The target is an anti-sigma factor antagonist from Mycobacteriaceae.

Target sequence: MKLTLSVHSSAHAARVRVVGDLDYGTAGLLVDTVSELLRDKGTLRDLHLDFTELAFCDSAGLSSLVRIHQRASAAGMHLHLDHRTPQLDRVLNITGLLEFLTTRPSAQESAESGASAESGESDIG

Starting nanobody, numbered sequentially along the chain: QVQLQESGGGLVQAGGSLRLSCAASGHTFSNYNMGWFRQAPGKEREFVGAISSSGGLTSYADSVKDRFTISRDNAKNTVYLEMNNLKPEDTAVYYCAAKPASRTGILSQERYDYWGQGTQVTVSS

Backbone model:
Amino acid sequence: MKLTLSVHSSAHAARVRVVGDLDYGTAGLLVDTVSELLRDKGTLRDLHLDFTELAFCDSAGLSSLVRIHQRASAAGMHLHLDHRTPQLDRVLNITGLLEFLTTRPSAQESAESGASAESGESDIG
Amino acid sequence: QVQLQESGGGLVQAGGSLRLSCAASGHTFSNYNMGWFRQAPGKEREFVGAISSSGGLTSYADSVKDRFTISRDNAKNTVYLEMNNLKPEDTAVYYCAAKPASRTGILSQERYDYWGQGTQVTVSS
């Protein structure tokens, strides 16, 4: 099965519409696309993944969402999993990932922990 | 070397639809990311949207969000711009452009090496 992605960006948010199958063969496209968005500018505050047309998601797909969450959080962005299908919701609940992936970085953590103040080397390539 | 030729422009009423085509000649069309740009009189050329060499990733300017769709047919060496719900502000010369897929991804609007001559789209009230 195939995956296609459609990106719409504004000054502070990017929306990625995810169409098709998010699996072992396709998850790389989504991760690479998000990585490119993160390199664009530090002006993005919100990353929306739109699952309206998601047809399938296996364990590799879930792993890609975990990686995306980690990278977005490291960049101080809030990840949003919009329009999750009933199937995706069920899988996220069974695996215990739903709350983790929908939790945004604390604004106080950004201000106090030095995550924003300790620039440099901890980025994941 | 890639040569690009747009077609399908013309006069259309506001709210109408139009499909532009861009035929590519030369070797290795499937190795190029393709973009659509437009330029209204007296204004700078602006990005409309782009599609990756495989067709798996598209990106669009906010001004055309949900109204324009880019697709490609690598067997026919052609990229398309489907324009719906056209508005008078969409009036412009539309340009097709190509850059090697190995350069930057389609989320960067820079470094397009090859350009068509443009096709006029005029949207009347």
């Amino acid at each position: 099965m195939k995956l296609t992605l459609s990106v719409h960006s504004s000054a502070h948010a990017a929306r990625v519409r995810v169409v098709g199958d998010l699996d072992y063969g396709t998850a790389g496209l989504l991760v690479d696309t998000v990585s490119e968005l993160l390199r664009d500018k530090g002006t993005l505050r919100d990353l929306h993944l739109d699952f309206t047309e998601l047809a399938f998601c296996d364990s590799a797909g879930l792993s890609s969402l975990v990686r995306i969450h980690q990278r977005a959080s490291a960049a101080g962005m809030h990840l949003h999993l919009d329009h999750r299908t009933p199937q995706l919701d069920r899988v996220l609940n069974i695996t215990g990932l739903l709350e983790f992936l929908t939790t945004r970085p604390s604004a106080q953590e950004s201000a106090e922990s030095g995550a924003s103040a300790e620039s440099g080397e901890s980025d994941i390539g | 070397q890639v040569q690009l030729q747009e077609s399908g422009g013309g006069l259309v009423q506001a709210g109408g639809s139009l499909r532009l085509s861009c035929a590519a000649s030369g070797h290795t069309f499937s190795n190029y990311n393709m973009g659509w740009f437009r330029q209204a009189p007296g204004k700078e050329r602006e990005f409309v949207g782009a599609i990756s060499s495989s067709g798996g990733l598209t990106s669009y300017a906010d001004s055309v969000k949900d109204r324009f769709t880019i697709s490609r047919d690598n067997a026919k060496n052609t990229v398309y711009l489907e324009m719906n719900n056209l508005k008078p502000e969409d009036t412009a010369v539309y340009y097709c452009a190509a850059k090697p897929a190995s350069r930057t991804g389609i989320l960067s609007q820079e470094r397009y090496d090859y350009w068509g001559q443009g096709t006029q789209v005029t949207v009347s009230s």

All structures and binding effects described here are computational predictions, and none comes from experiment.

The first candidate makes the change Gly56Arg in the binder's CDR2 and gives a predicted gain. Gly56 meets the target through a backbone hydrogen bond with Leu5, which lies in a strand. Arg56 keeps that bond and also lays its side chain against target Thr4 and Leu29. The long aliphatic stem of arginine can cover surface that glycine cannot reach, so the benefit probably comes from packing, with no salt bridge involved. This candidate becomes the reference, the best design so far, on which further changes are made and judged.

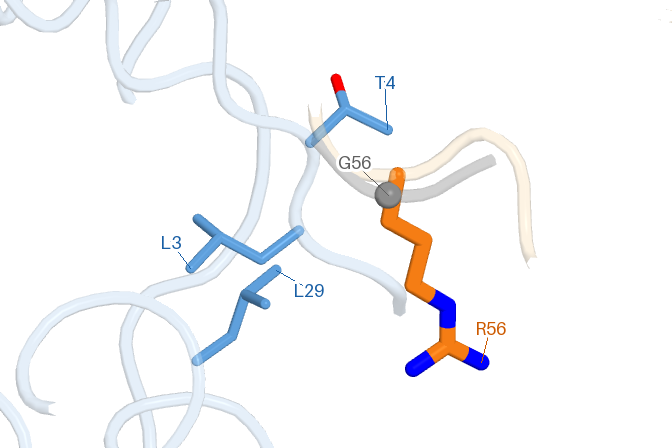
Gly56Arg is shown beside target Leu3, Thr4 and Leu29, with the old residue in gray, the new side chain in orange and the target's residues in blue. Only one of the repeated predictions is pictured each time, with dashes for its possible hydrogen bonds; the discussion ignores those that don't recur across predictions.

Thr104Ser, in CDR3, produces a large predicted loss. Thr104 has no stable contact with the target, and Ser104 only grazes target Asp40, so the contacts do not explain the result. Removing threonine's methyl group might alter the shape the loop prefers in this design. The reference keeps Thr104.

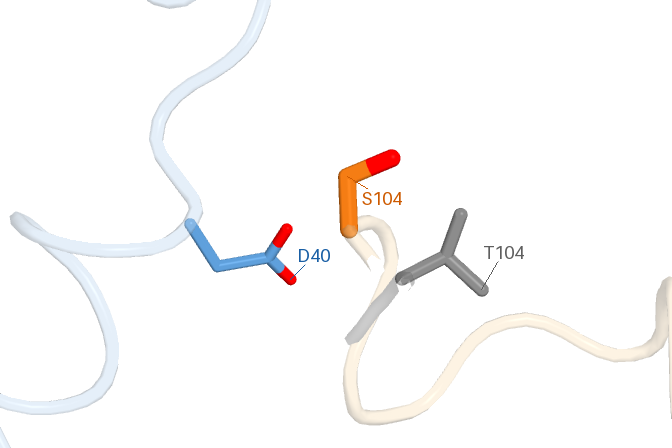
Thr104Ser is shown near target Asp40, with the earlier binder superposed on the new pose.

The next candidate combines Leu57Tyr and Ser59Glu in CDR2 with Leu107Glu in CDR3, and the predicted loss is large. In the reference, binder Leu57 rests on target Leu5 and Thr33, Ser59 brushes target Val7, and Leu107 sits against target Val7, Glu36 and Leu37. The candidate cannot be placed reliably on the target, so its new contacts are unknown. A carboxylate at position 107 would plausibly be unwelcome beside hydrophobic residues and an acid, but its effect cannot be separated from those of the other changes. None is kept.

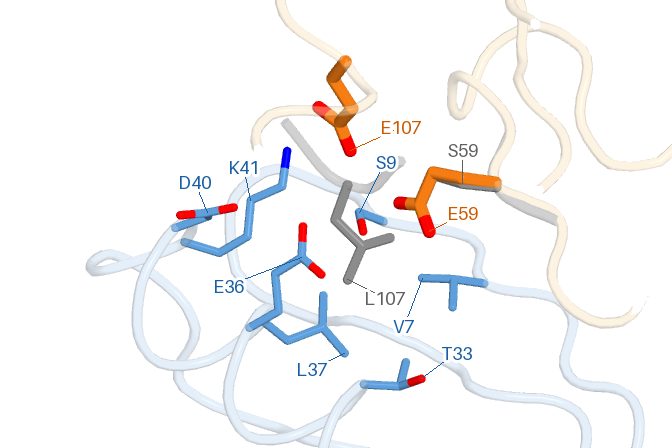
Leu107Glu and Ser59Glu are overlaid on the earlier pose, among target residues including Val7, Ser9, Glu36 and Leu37.

A predicted gain follows from Leu107Phe alone. The ring retains leucine's contacts with target Val7, Glu36 and Leu37 and extends to Thr33 and Asp40. A larger, flat side chain seems to fill the space between the target's strand and helix more fully. Nearby, the backbones of binder Gly105 and Ile106 form new hydrogen bonds to target Glu36, while in CDR2, Arg56 loses its contact with target Thr4. Phe107 joins Arg56 in the reference.

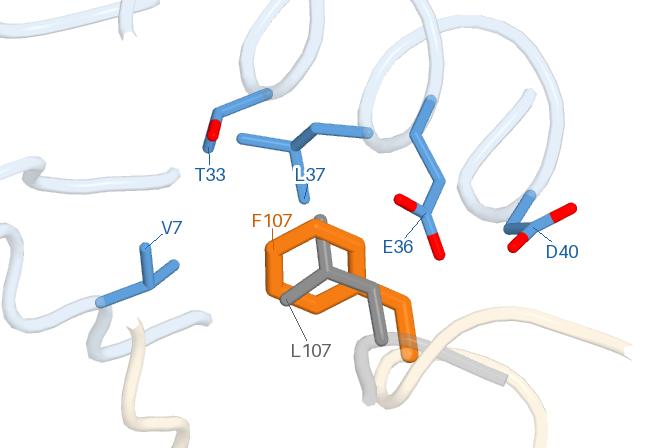
Leu107Phe is shown with target Val7, Thr33, Glu36, Leu37 and Asp40.

At the same position, Phe107Met leads to a large predicted loss. Where phenylalanine reaches from target Val7 across to the helix, methionine holds on to Leu37 only. Hydrophobicity alone appears insufficient here: a slender, flexible chain probably cannot supply the broad, rigid surface of a ring. Phe107 stays.

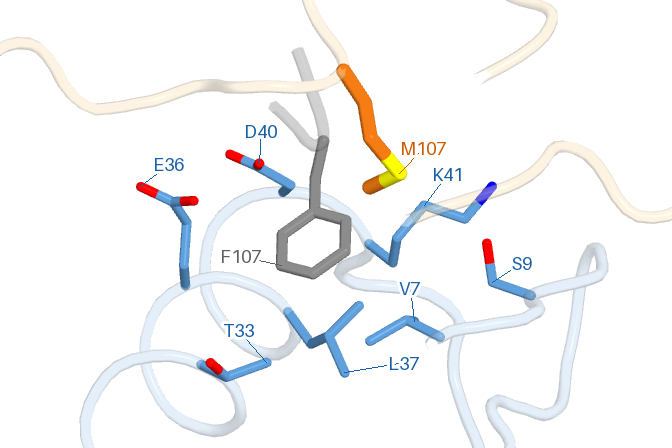
Phe107Met is shown among target residues including Val7, Thr33, Glu36, Leu37 and Asp40.

Arg56Tyr and Leu57Gln in CDR2, made together with Phe107Asn in CDR3, give a large predicted loss. These changes replace the side chains that cover target Leu29 (Arg56), Leu5 and Thr33 (Leu57), and the patch around Val7 and Leu37 (Phe107). No dependable bound arrangement emerges for the candidate. Polar amides at positions 57 and 107 are likely poor partners for such nonpolar surfaces, although no single change can be blamed. The reference is unchanged.

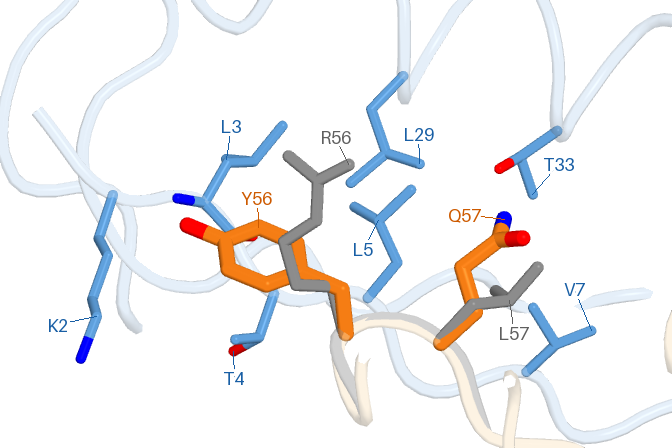
Arg56Tyr and Leu57Gln are overlaid on the earlier pose, near target Thr4, Leu5, Leu29 and Thr33.

Ile106Phe and Ser108Arg, on either side of binder Phe107, together yield a predicted gain. Ser108 only skims target Asp40, whereas Arg108 lies against it. The backbone at position 106 keeps its hydrogen bond to target Glu36 and now also bonds to Asp40, as does the backbone of Phe107. A positive side chain should suit this acidic face of the helix, though no salt bridge is modelled. The Phe106 ring shows no packing against the target, so any contribution it makes may come through loop shape. The credit belongs to the pair, and both changes enter the reference.

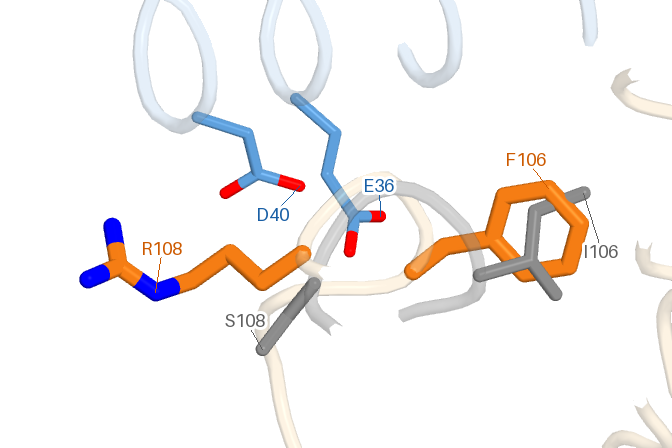
Ile106Phe and Ser108Arg are shown with target Glu36 and Asp40.

With Phe107Trp, predicted binding is essentially unchanged. Tryptophan preserves the contacts with target Val7, Glu36, Leu37 and Asp40, along with the backbone bond to Asp40, and trades Thr33 for Lys41. Elsewhere, binder Ser59 settles against target Val7 and bonds to its backbone, and binder Asp62 makes a backbone bond with target Ser9. Binder Thr58, however, loses its hydrogen bond to target Ser6. These shifts may roughly cancel, and the site seems to accept either ring. The reference retains Phe107.

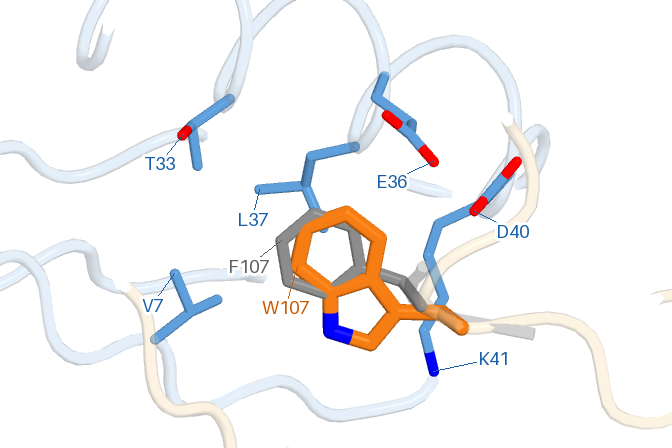
Phe107Trp is shown with target Val7, Thr33, Glu36, Leu37, Asp40 and Lys41.

Ser59Gly, in CDR2, comes out about level with the reference in the prediction. Both serine and glycine make only glancing contact with target Val7. The backbones of framework residues Tyr60 and Asp62 now pair with target Ser9, and Asp62 also meets Ser10. In exchange, binder Arg56 leaves target Leu29, Thr58 loses its bond to target Ser6, and Phe107 leaves target Thr33. Longer pairing along the strand appears to be offset by what is given up elsewhere, and the change is not adopted.

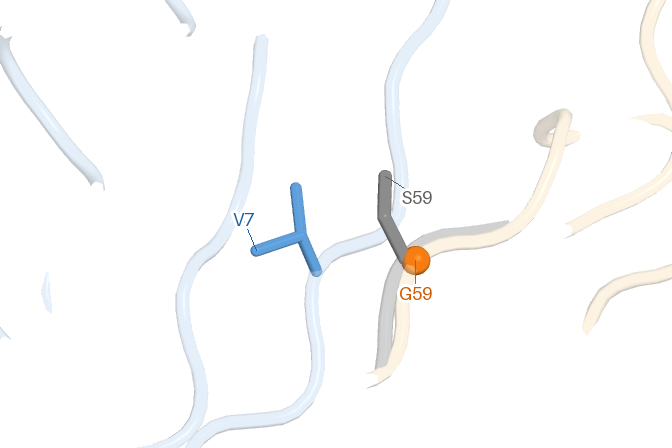
Ser59Gly is shown beside target Val7, with the earlier binder superposed on the new pose.

Combining Ser59Gly, Thr104Ser and Phe107Trp brings a predicted gain. Gly59 remains at the edge of target Val7. Position 104, which in the reference lightly touches target Glu36, now brushes Arg39 too. Trp107 gives up target Thr33 but keeps phenylalanine's other contacts and the backbone bond to Asp40. Binder Tyr60 and Asp62 again pair with target Ser9, with Asp62 against Ser10, and this time the bond from binder Thr58 to target Ser6 survives.

Taken singly, two of these changes are neutral, and Thr104Ser is a large predicted loss on an earlier reference. Their effects therefore seem to depend on the surrounding sequence, perhaps because together they let the strand pairing lengthen with less disturbance elsewhere. All three are carried forward in the new reference.

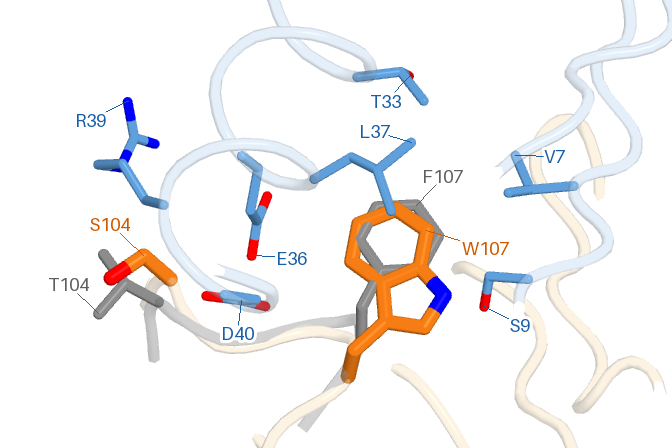
Phe107Trp and Thr104Ser are shown among target residues including Val7, Glu36, Leu37, Arg39 and Asp40.

Gly105Glu, in CDR3, causes a large predicted loss. The backbone of Gly105 hydrogen-bonds to target Glu36, while the glutamate candidate has no trustworthy placement from which to read contacts. The change would put a negative charge near target Glu36 and Asp40, and it adds a side chain where the loop runs close to the helix. Either could be responsible. Gly105 is retained.

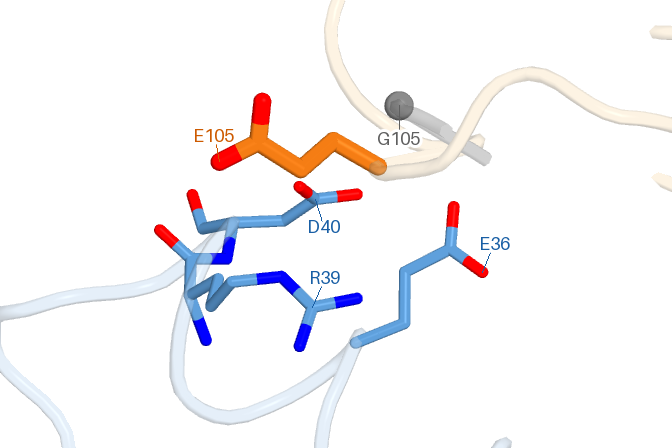
Gly105Glu is overlaid on the earlier pose, beside target Glu36, Arg39 and Asp40.

For Arg56Asp and Gly59Trp in CDR2 plus Ser104Arg in CDR3, the result is a large predicted loss. Asp56 keeps the backbone bond with target Leu5 but lacks the contact with Thr4 that Arg56 makes in the current reference. Arg104 brings its positive charge close to target Arg39. Trp59 bonds to target Ser9 and covers Val7 and Leu37, while binder Trp107 loses both of those hydrophobic partners and meets target Lys41. Binder Phe106 picks up packing against target Glu36 but loses its backbone bond to Asp40. Competition between the tryptophans and repulsion between the arginines are both plausible causes, and this candidate cannot distinguish them. The reference stands.

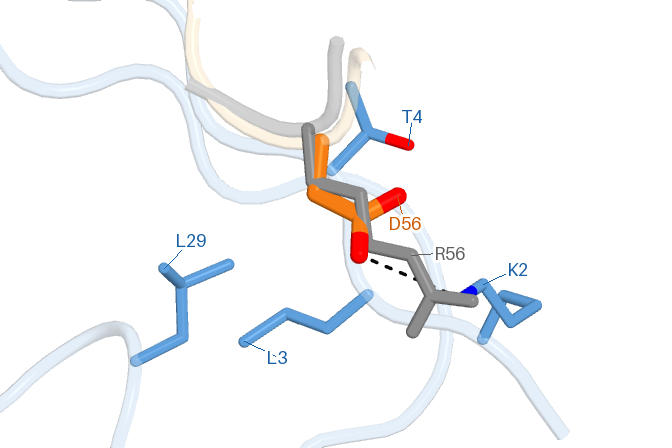
Arg56Asp is shown with target Lys2, Leu3, Thr4 and Leu29.

Pairing Arg56Pro in CDR2 with Gly105Asp in CDR3 gives a large predicted loss. In the reference, both positions hydrogen-bond through their backbones, Arg56 to target Leu5 and Gly105 to target Glu36. The candidate's position on the target is too uncertain to describe. Proline has no amide hydrogen and restricts the backbone, which could disturb strand pairing, while aspartate may pose the same problems as glutamate at position 105. Neither change is kept.

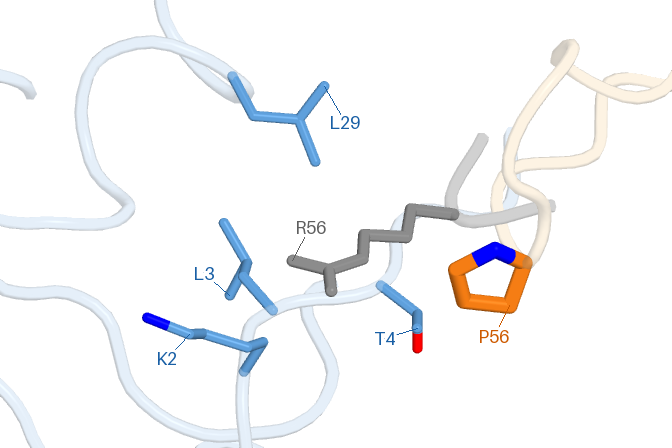
Arg56Pro is overlaid on the earlier pose, beside target Lys2, Leu3, Thr4 and Leu29.

Gly105Ala adds a methyl group to CDR3, and the predicted loss is large. Ala105 lacks glycine's backbone bond to target Glu36 and only grazes Glu36 and Asp40. Its neighbor Phe106 loses its backbone bonds to both acids. In CDR2, Leu57 comes away from target Thr33, although Thr58 gains a bond to the backbone of target Leu5. Since alanine is small and neutral, charge cannot be the whole explanation at position 105. More likely the loop needs the close approach or backbone angles that glycine allows. The reference keeps its glycine.

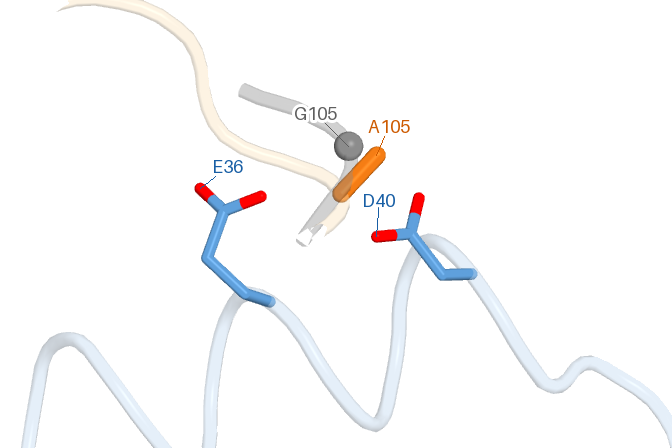
Gly105Ala is shown with target Glu36 and Asp40.

A large predicted loss comes with Gly59Phe in CDR2. Phe59 presses against target Val7, which glycine hardly reaches, and binder Trp107 loses Val7 and meets Lys41 instead. Binder Phe106 now rests on target Glu36 but forfeits its backbone bonds to Glu36 and Asp40, while Gly105 gains a backbone bond to Asp40. The pattern resembles that of the candidate containing Trp59, this time from a single change. It suggests that a bulky residue at position 59 displaces Trp107 and unsettles CDR3. Gly59 stays.

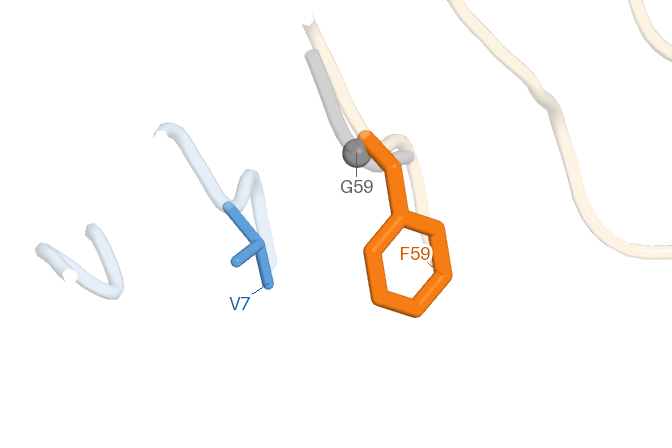
Gly59Phe is shown beside target Val7.

The best design overall is the reference established by combining Ser59Gly, Thr104Ser and Phe107Trp. Relative to the starting nanobody it carries Gly56Arg, Ser59Gly, Thr104Ser, Ile106Phe, Leu107Trp and Ser108Arg, which amount to a large predicted gain with a confidently modelled interface.

Final sequence: QVQLQESGGGLVQAGGSLRLSCAASGHTFSNYNMGWFRQAPGKEREFVGAISSSGRLTGYADSVKDRFTISRDNAKNTVYLEMNNLKPEDTAVYYCAAKPASRSGFWRQERYDYWGQGTQVTVSS

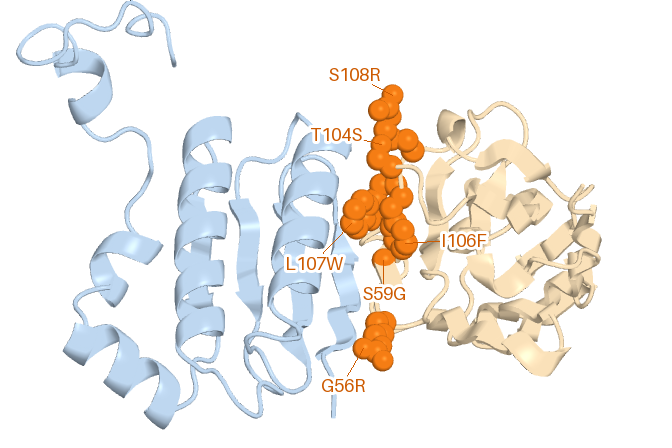
The whole final complex is shown with the target in pale blue, the binder in pale orange and the side chains that differ from the start as orange spheres.

The predictions favor a binder that engages both the target's strand and the helix beside it. Along the strand, the backbones of binder residues 56, 58, 60 and 62 pair with target Leu5, Val7 and Ser9. Arginine's long side chain is preferred to glycine at position 56, and Leu57 supplies nonpolar packing against target Leu5 and Thr33, though it is never tested alone. Position 107 does best with an aromatic ring, phenylalanine or tryptophan, spanning target Val7 and Leu37, with a small residue at position 59 to leave it room. On the helix, target Glu36 and Asp40 take hydrogen bonds from the backbone of binder residues 105 to 107, an arrangement favored by Gly105 and by Phe106 and Arg108 as a pair.

The predictions argue most clearly against replacing Gly105, putting bulk at position 59 and using methionine at position 107. Polar or acidic residues at 107, tyrosine or glutamine at 57, proline, aspartate or tyrosine at 56, and a positive charge at 104 near target Arg39 also look unfavorable, but that evidence comes only from candidates with several changes at once.